The target is an archaeal Halobacterial output domain-containing protein.

Target sequence: MSQHQDNELEKTPGYTTETELVRRYDRPVKVSDAVTSTVTEAIDQWSELSTSPPLWEFVDADKLDGLFKTKANDDSTFRPSVEFNFQGCRVVVLYGPSIRVIIDRYP

Starting nanobody, numbered sequentially along the chain rather than by an antibody scheme: QVQLVESGGGLVQAGDSLRLSCAASGRLDDDDAIGWFRQALGKEREFVAVILIKGDVKYYTDSVKGRFTISRDNAKNTVYLQMNSLKPEDTAVYYCARAKPTYEPDFELESEYDYWGQGTQVTVSS

Structure prediction before any mutation:
């Protein structure tokens, strides 16, 4: 799945507000890579966040990727999600035709 | 050896809440995952939710997403399943289970879990 069907005229990669940062990633992409990219942008946008300690000292990247490995391929109606907290923010991953990563600054 | 004991089940009405507990007898470490499964009468046991101890990473099946919350209390070595907005279709025996996966696990598969509790009955009446 390389393309999102419902946004053909205006493909928006994501959005940022004062309290929320959302990014969309077309597959194929590892969930851990999508999370890394989104967290990096949040650190750049919000001064209370930092690169220390590193995200992957806190969350196991291989296990995170494994949560989605076998469920993603053929069921277009299945929308699993993951959540965890990082530096006071709530991180949510929504898996589907694309991957959406949501970082909520004040959950 | 790890023993798991579920508690908190009961009979409630649709729309009510319940909180299930899964107390572990041994220490849970960063490699562990604790999952909740349920089995309705006459059906196969199905995955509900899992928490990965490292990072408290939480993953939910679609039918409970937004209604159920998995969490843990490290000091008490206990994992919780908070079940809100209960429906008659949530009626089942609920089991907690421990996995210590090594590489690219499928946490929805029962075979990933090596220790299981005895289960606790949740009954939701209309």
């Amino acid at each position: 799945m390389s393309q999102h069907q419902d946004n053909e005229l205006e493909k928006t990669p994501g959005y940022t507000t004062e309290t929320e940062l959302v990014r969309r990633y077309d597959r194929p992409v590892k969930v851990s890579d999508a999370v890394t990219s989104t967290v990096t942008e949040a650190i750049d946008q919000w001064s209370e966040l930092s690169t220390s300690p590193p995200l992957w000292e806190f969350v196991d990247a291989d296990k995170l990727d494994g949560l989605f490995k076998t469920k993603a391929n053929d069921d277009s109606t299945f929308r699993p999600s993951v959540e965890f907290n990082f530096q006071g923010c709530r991180v949510v991953v929504l898996y589907g035709p694309s991957i959406r990563v949501i970082i909520d600054r004040y959950p | 050896q790890v023993q798991l004991v579920e508690s908190g089940g009961g009979l409630v009405q649709a729309g009510d809440s319940l909180r299930l507990s899964c107390a572990a007898s041994g220490r849970l470490d960063d490699d562990d995952a604790i999952g909740w499964f349920r089995q309705a009468l006459g059906k196969e046991r199905e995955f509900v939710a899992v928490i990965l101890i490292k990072g408290d990473v939480k993953y939910y099946t679609d039918s409970v997403k937004g209604r159920f919350t998995i969490s843990r209390d490290n000091a008490k070595n206990t994992v919780y399943l908070q079940m809100n907005s209960l429906k008659p279709e949530d009626t089942a025996v609920y089991y907690c289970a421990r996995a210590k996966p090594t590489y690219e696990p499928d946490f929805e598969l029962e075979s990933e879990y090596d220790y299981w509790g005895q289960g606790t009955q949740v009954t939701v009446s209309s």

All structures and binding effects described here are computed, and only experiment could confirm them.

The first design, Y59W, replaces a tyrosine in the binder's CDR2 that rests against the target's Leu67, Pro80 and Val82. With this substitution, binding is predicted to fall sharply, and no reliable complex emerges. The larger indole may not fit the space the phenol occupies. The starting nanobody remains the baseline.

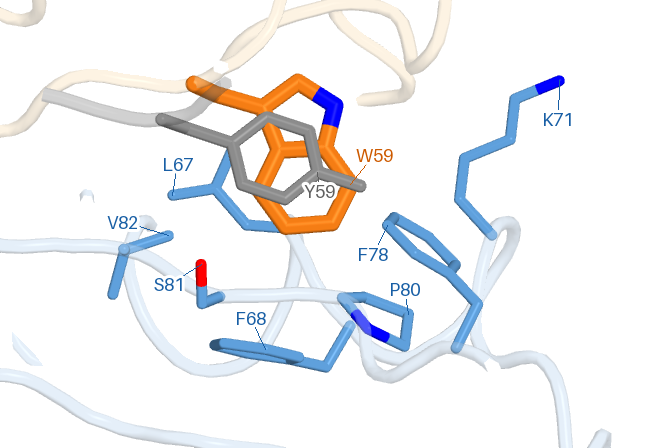
Y59W near the target's Leu67, Pro80 and Val82, with the old side chain gray, the new one orange and target residues blue. Throughout, dashed lines are the polar contacts of just the one model drawn; the description keeps to bonds found in a majority of the models.

In G55P+E104Q, the original CDR2 glycine forms a backbone hydrogen bond with the target's Phe58, and the CDR3 glutamate forms a salt bridge with its Lys69. The binder bearing both substitutions falls far short of the baseline in prediction, without a dependable binding mode. Proline restricts the backbone and lacks an amide hydrogen, while glutamine removes a charge, but their effects cannot be separated.

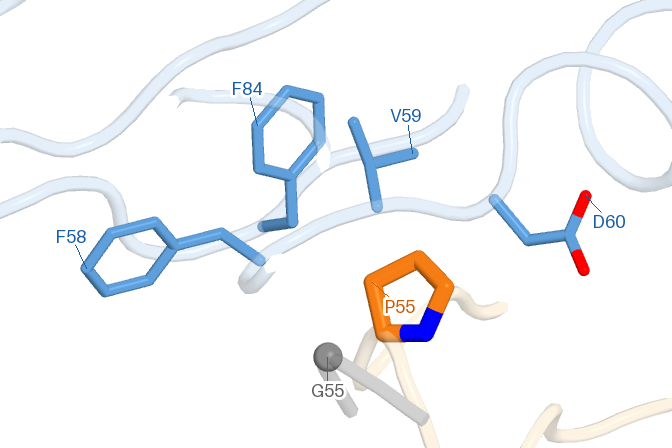
G55P beside the target's Phe58, Val59, Asp60 and Phe84.

Consider Y59K, which again replaces the tyrosine lying on the target's Leu67, Pro80 and Val82. Predicted affinity is neither raised nor lowered appreciably, and the baseline stands. Lysine lies against Leu67 and Val82 and hydrogen-bonds to the Leu67 backbone, although the binder's Asp62 and Lys65 lose contacts with the target's Arg79. A slender chain with a polar tip can apparently stand in for tyrosine where tryptophan cannot.

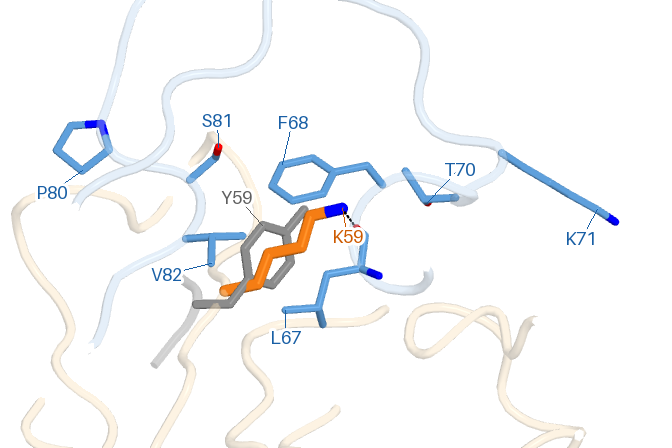
Y59K among the target's Leu67, Phe68, Pro80 and Val82.

L52V shortens a CDR2 leucine that leans on the target's Lys63. Taken on its own, it appears to disfavor binding strongly in the model, which finds no convincing complex. Valine is also hydrophobic, so leucine's reach and shape probably matter.

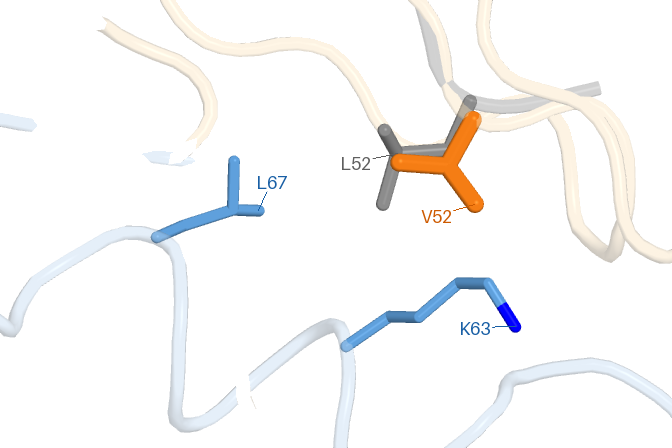
L52V facing the target's Lys63 and Leu67.

Y113G removes a CDR3 side chain that has no persistent contact with the target. The model suggests that this leaves affinity higher than before, and the design becomes the baseline. Gly113 makes no steady contact either, and the binder loses the salt bridge from Glu104 to the target's Lys69, along with packing of Asp62 on the target's Phe78 and Pro101 on its Lys63. These contacts do not explain the gain, which may reflect a change in how the loop settles.

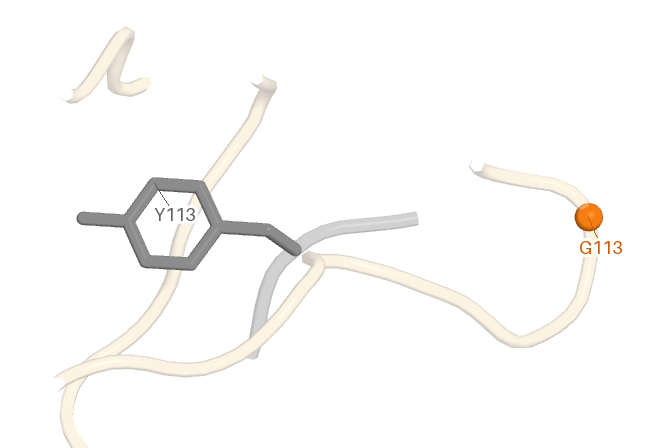
Y113G, with the old binder laid onto the new pose and no target residue near enough to draw.

K54R alters a CDR2 lysine that now only grazes the target's Glu57, Phe58 and Asp60. For this variant, predicted binding deteriorates. Arginine hydrogen-bonds to the backbone of the target's Trp56 and Glu57, but the binder's Tyr60 no longer rests on the target's Glu83. Accommodating the larger group may shift the binder at a cost the new bonds do not repay.

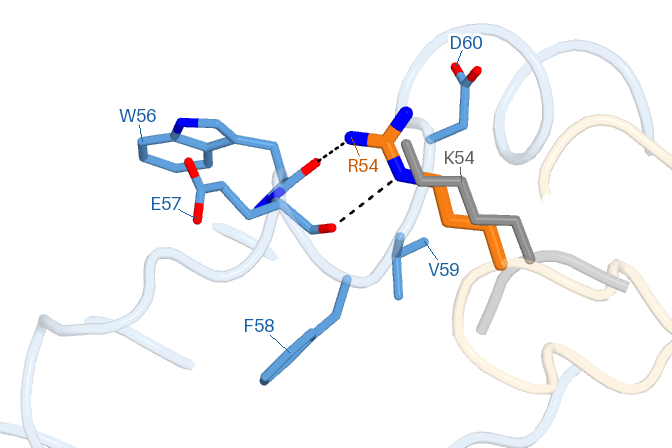
K54R alongside the target's Trp56, Glu57, Phe58 and Asp60.

G55I+Y103L changes two lightly engaged binder residues: Gly55 brushes the target's Phe58 and Phe84, and Tyr103 in CDR3 brushes its Thr70. If both are applied, binding is expected to drop steeply, with no well-defined complex. Branched isoleucine could crowd a position suited to glycine, although the leucine may also contribute.

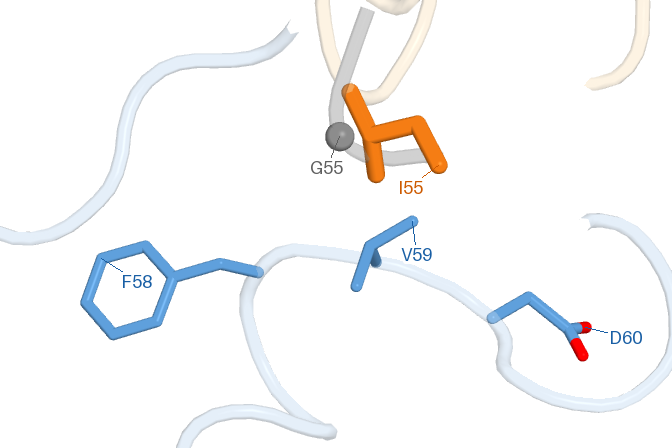
G55I near the target's Phe58, Val59 and Asp60.

K54W revisits the binder lysine at the fringe of the target's Glu57, Phe58 and Asp60. This design is predicted to underperform the baseline by a wide margin and cannot be placed reliably on the target. Tryptophan adds rigid bulk and removes a positive charge near two acidic residues. Since arginine keeps the charge and also loses ground, size is probably part of the problem.

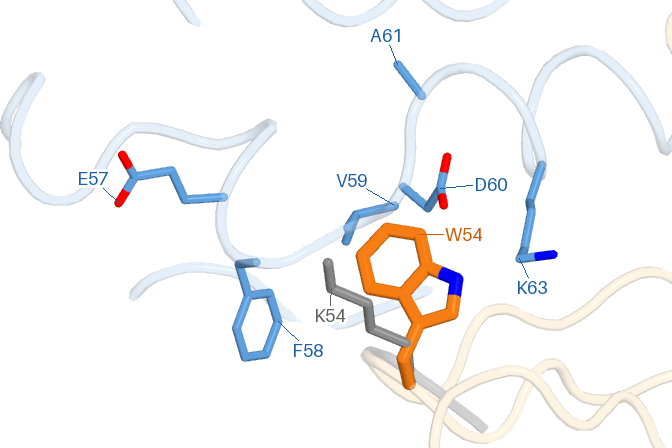
K54W, laid onto the earlier design's pose, near the target's Glu57, Phe58 and Asp60.

Next consider L52K+Y103T. The binder's Leu52 sits against the target's Lys63 and Leu67, while its Tyr103 skims the target's Thr70. Computed affinity is greatly lowered, and no credible complex forms. Lysine would bring a positive charge beside Lys63 and weaken a hydrophobic contact, a plausible cause that this pair does not isolate.

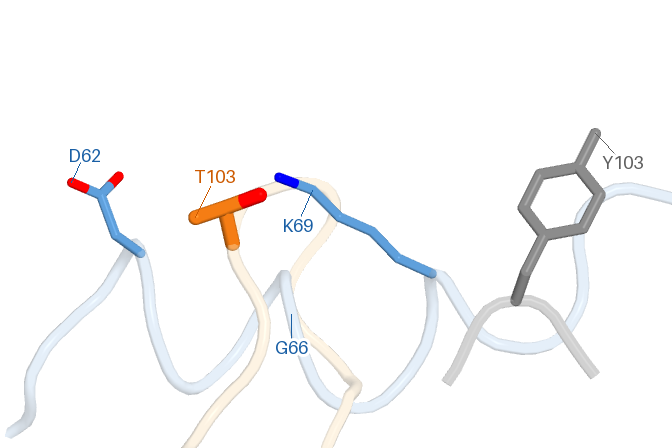
Y103T, laid onto the earlier design's pose, near the target's Asp62, Gly66 and Lys69.

V57L lengthens a CDR2 valine nestled against the target's Val59 and Phe84. By itself, the substitution is predicted to disfavor binding heavily, leaving the binder without a settled position. One added carbon and a shifted branch point seem enough to spoil a close hydrophobic fit.

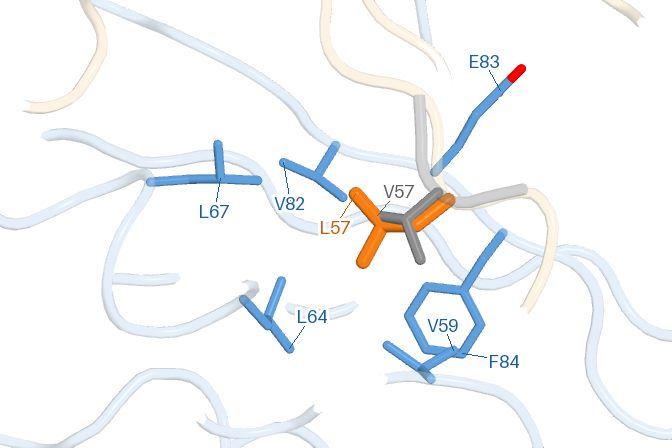
V57L among the target's Val59, Leu64, Val82 and Phe84.

G55D puts an acidic side chain where the binder's glycine just reaches the target's Phe58 and Phe84. The model suggests that affinity ends up far lower than before, and it yields no trustworthy complex. This single substitution shows that position 55 is itself sensitive. The setbacks with proline, isoleucine and aspartate are all consistent with a need for glycine's small size or backbone freedom.

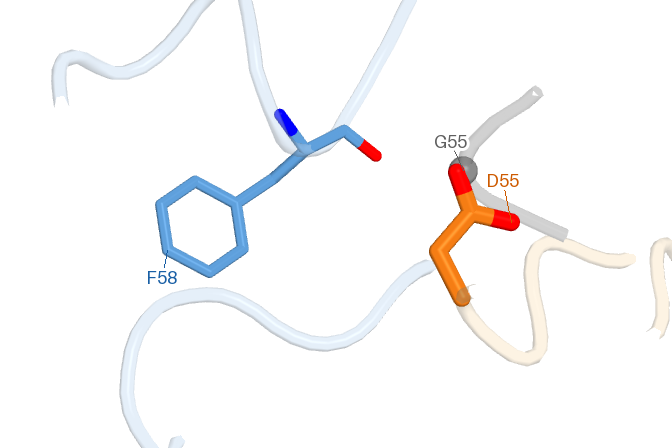
G55D next to the target's Phe58.

V57F introduces an aromatic ring in place of the binder valine that contacts the target's Val59 and Phe84. For this variant, predicted binding deteriorates severely, and the binding mode is unresolved. As with leucine, the likely explanation is too little room for a larger hydrophobic group.

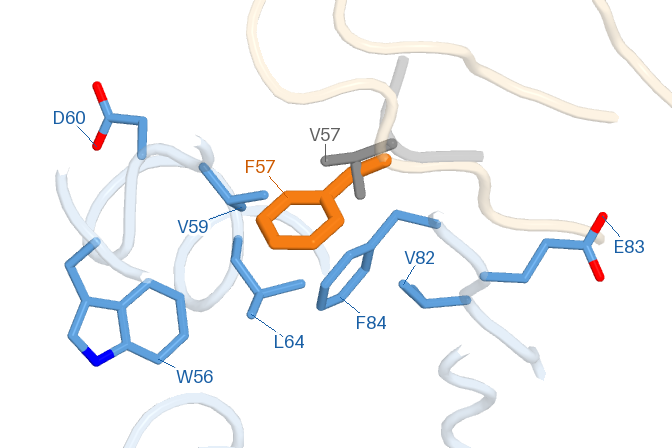
V57F, laid onto the earlier design's pose, amid the target's Val59, Leu64, Val82 and Phe84.

D56Y+Y59F alters two CDR2 residues. Asp56 lightly touches the target's Glu83 and Phe84, while Tyr59 lies against its Leu67, Phe68, Pro80 and Val82 and, in this baseline, hydrogen-bonds to the Leu67 backbone. If the pair is applied, modelled binding goes down sharply, and no dependable complex remains. Phenylalanine cannot make the bond that tyrosine and lysine both can, which may matter, but the added bulk at position 56 could equally be responsible.

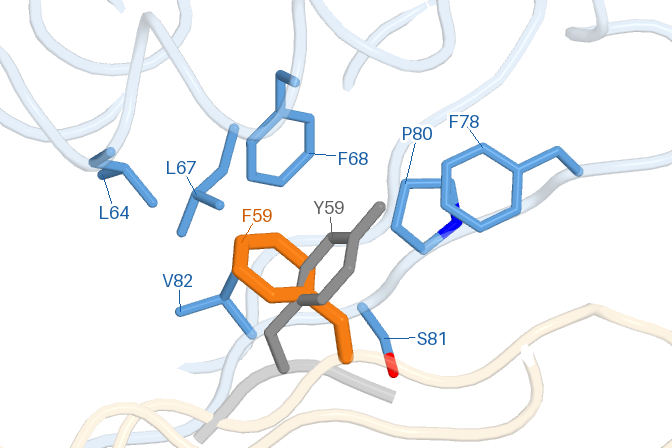
Y59F surrounded by the target's Leu67, Phe68, Pro80 and Val82.

E104N replaces a CDR3 glutamate that by now makes only glancing contact with the target's Thr70. The binder bearing it outperforms the baseline in prediction and takes its place. Asn104 has no steady target contact, but the binder's Lys54 now packs against the target's Phe58, and its Pro101 against the target's Leu67. With the salt bridge already gone, a shorter, neutral residue may cost little and let the loops sit closer. The earlier glutamine here was paired with G55P, so it says little about the charge.

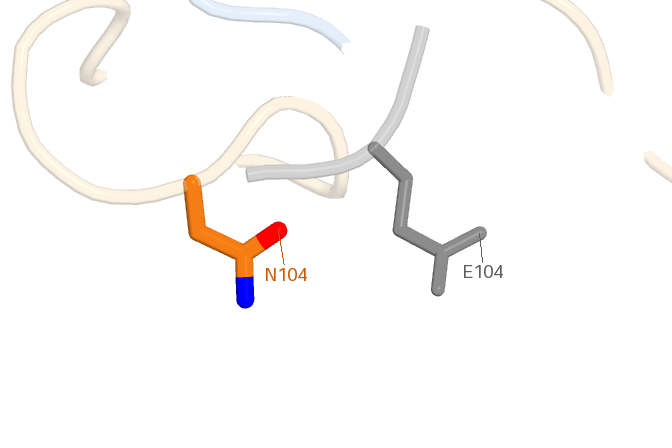
E104N, with the old binder laid onto the new pose and no target residue within drawing range.

Now consider A99N+Y103F, at two CDR3 positions that have no lasting contact with the target in the baseline. Predicted affinity is raised, and both substitutions are carried forward. Asn99 stays clear of the target, while Phe103 brushes its Gly66 and Leu67. The binder's Asp106 gains packing on the target's Thr70 and a hydrogen bond to the backbone of its Lys71, whereas the binder's Pro101 leaves Leu67. A modest repositioning of CDR3 may account for the gain, which cannot be assigned to either substitution.

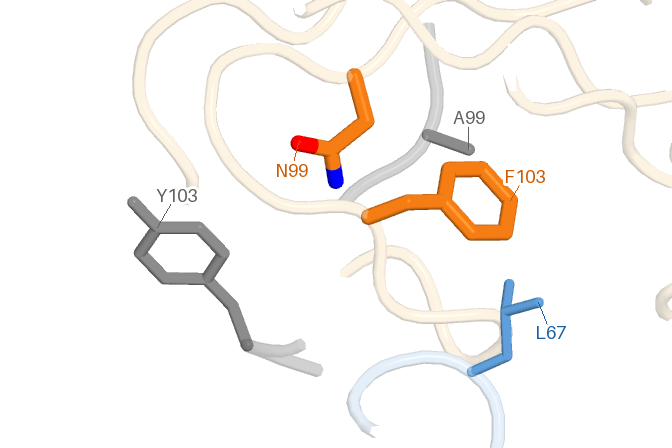
Y103F+A99N, with the old binder laid onto the new pose, and the target's Leu67.

In K58L+P101D, the original CDR2 lysine lies against the target's Glu83 and pairs with it backbone to backbone, and the CDR3 proline hydrogen-bonds through its backbone to the target's Lys63. Taken together, the substitutions appear to favor binding in the model, and this design becomes the baseline. Both new residues keep those contacts. In addition, the binder's Val50 meets the target's Leu67, and the backbone of the binder's Lys100 bonds to Lys63. Leucine may suit the strand-like pairing, and aspartate may relax CDR3 near a positive charge, but neither is tested alone.

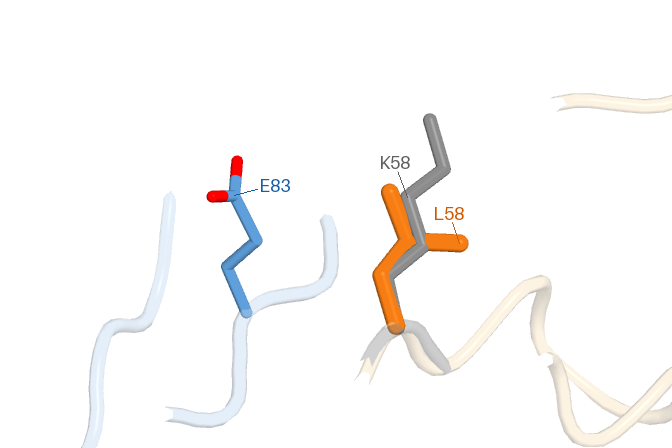
K58L against the target's Glu83.

G55D+L58S changes the binder glycine bordering the target's Phe58, Val59 and Phe84, together with the leucine that packs and pairs with its Glu83. The model suggests that affinity is left much lower than before, with no reliable complex. G55D alone was already strongly unfavorable, so little can be concluded about serine.

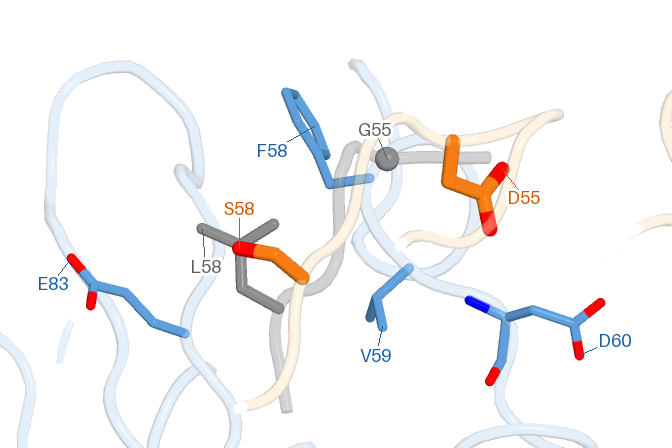
L58S+G55D near the target's Phe58, Val59, Asp60 and Glu83.

D56Q+P105G replaces the CDR2 aspartate that skims the target's Glu83 and Phe84, and a CDR3 proline seated on its Thr70 and Phe78. For this variant, predicted binding deteriorates greatly. Gln56 keeps the same faint contacts, while Gly105 only grazes the target's Gly66, Leu67, Lys69 and Thr70. The binder's Phe107 gains contact with Leu67, but its Val50 and Lys100 lose their recent interactions, and its Asp62 approaches the like-charged Asp6 of the target. Losing proline's packing and rigidity may unsettle CDR3, though a role for glutamine is not excluded.

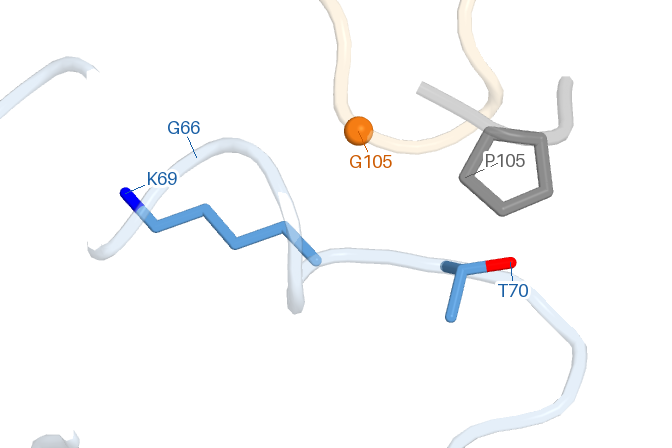
P105G, with the old binder laid onto the new pose, near the target's Gly66, Lys69 and Thr70.

The best design overall is therefore Y113G+E104N+A99N+Y103F+K58L+P101D, which has a confidently modelled interface and is predicted to bind far better than the starting nanobody.

Final sequence: QVQLVESGGGLVQAGDSLRLSCAASGRLDDDDAIGWFRQALGKEREFVAVILIKGDVLYYTDSVKGRFTISRDNAKNTVYLQMNSLKPEDTAVYYCARNKDTFNPDFELESEGDYWGQGTQVTVSS

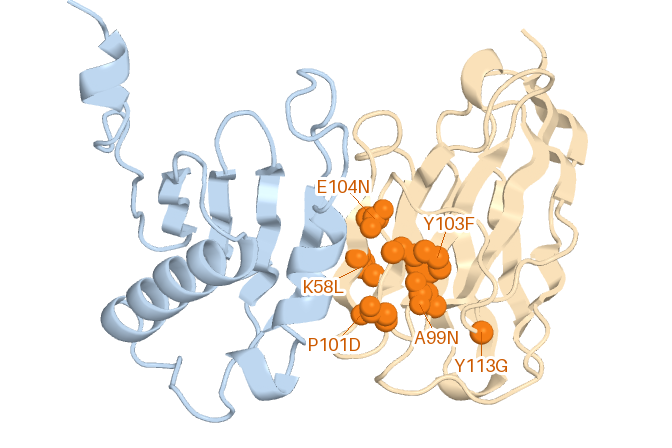
The final complex, with the target pale blue, the binder pale orange and side chains that differ from the start as orange spheres.

Against this target, the predictions favor a closely fitted CDR2. The binder's Val50 and Leu52 cover the target's Leu67, with Leu52 also on Lys63, and its compact Val57 fits against the target's Val59 and Phe84. Binder position 55 is best left as glycine, and position 54 as lysine beside the target's Phe58. At binder position 59, tyrosine spans the target's Leu67, Phe68, Pro80 and Val82, and lysine is tolerated, suggesting a need for a nonpolar body with a polar tip. The binder's Leu58 and Tyr60 pair through their backbones with the target's strand at Glu83 and Ser81, and the framework residues Asp62 and Lys65 hold its Arg79.

In CDR3, the predictions favor hydrogen bonds from the binder's Lys100, Asp101 and Thr102 to the target's Lys63, which Asp31 of CDR1 also engages, together with Pro105 on the target's Thr70 and Phe78 and Asp106 bonded to its Thr70 and Lys71. The original salt bridge to the target's Lys69 appears dispensable, and neutral asparagine is preferred at binder position 104. They disfavor shortening the binder's Leu52, enlarging positions 54 or 57, placing tryptophan at 59 and replacing Gly55, with more tentative warnings against removing Pro105 or Asp56. Every favorable design includes a change in CDR3, often at a residue with little direct contact, so that loop appears to offer the most room for improvement.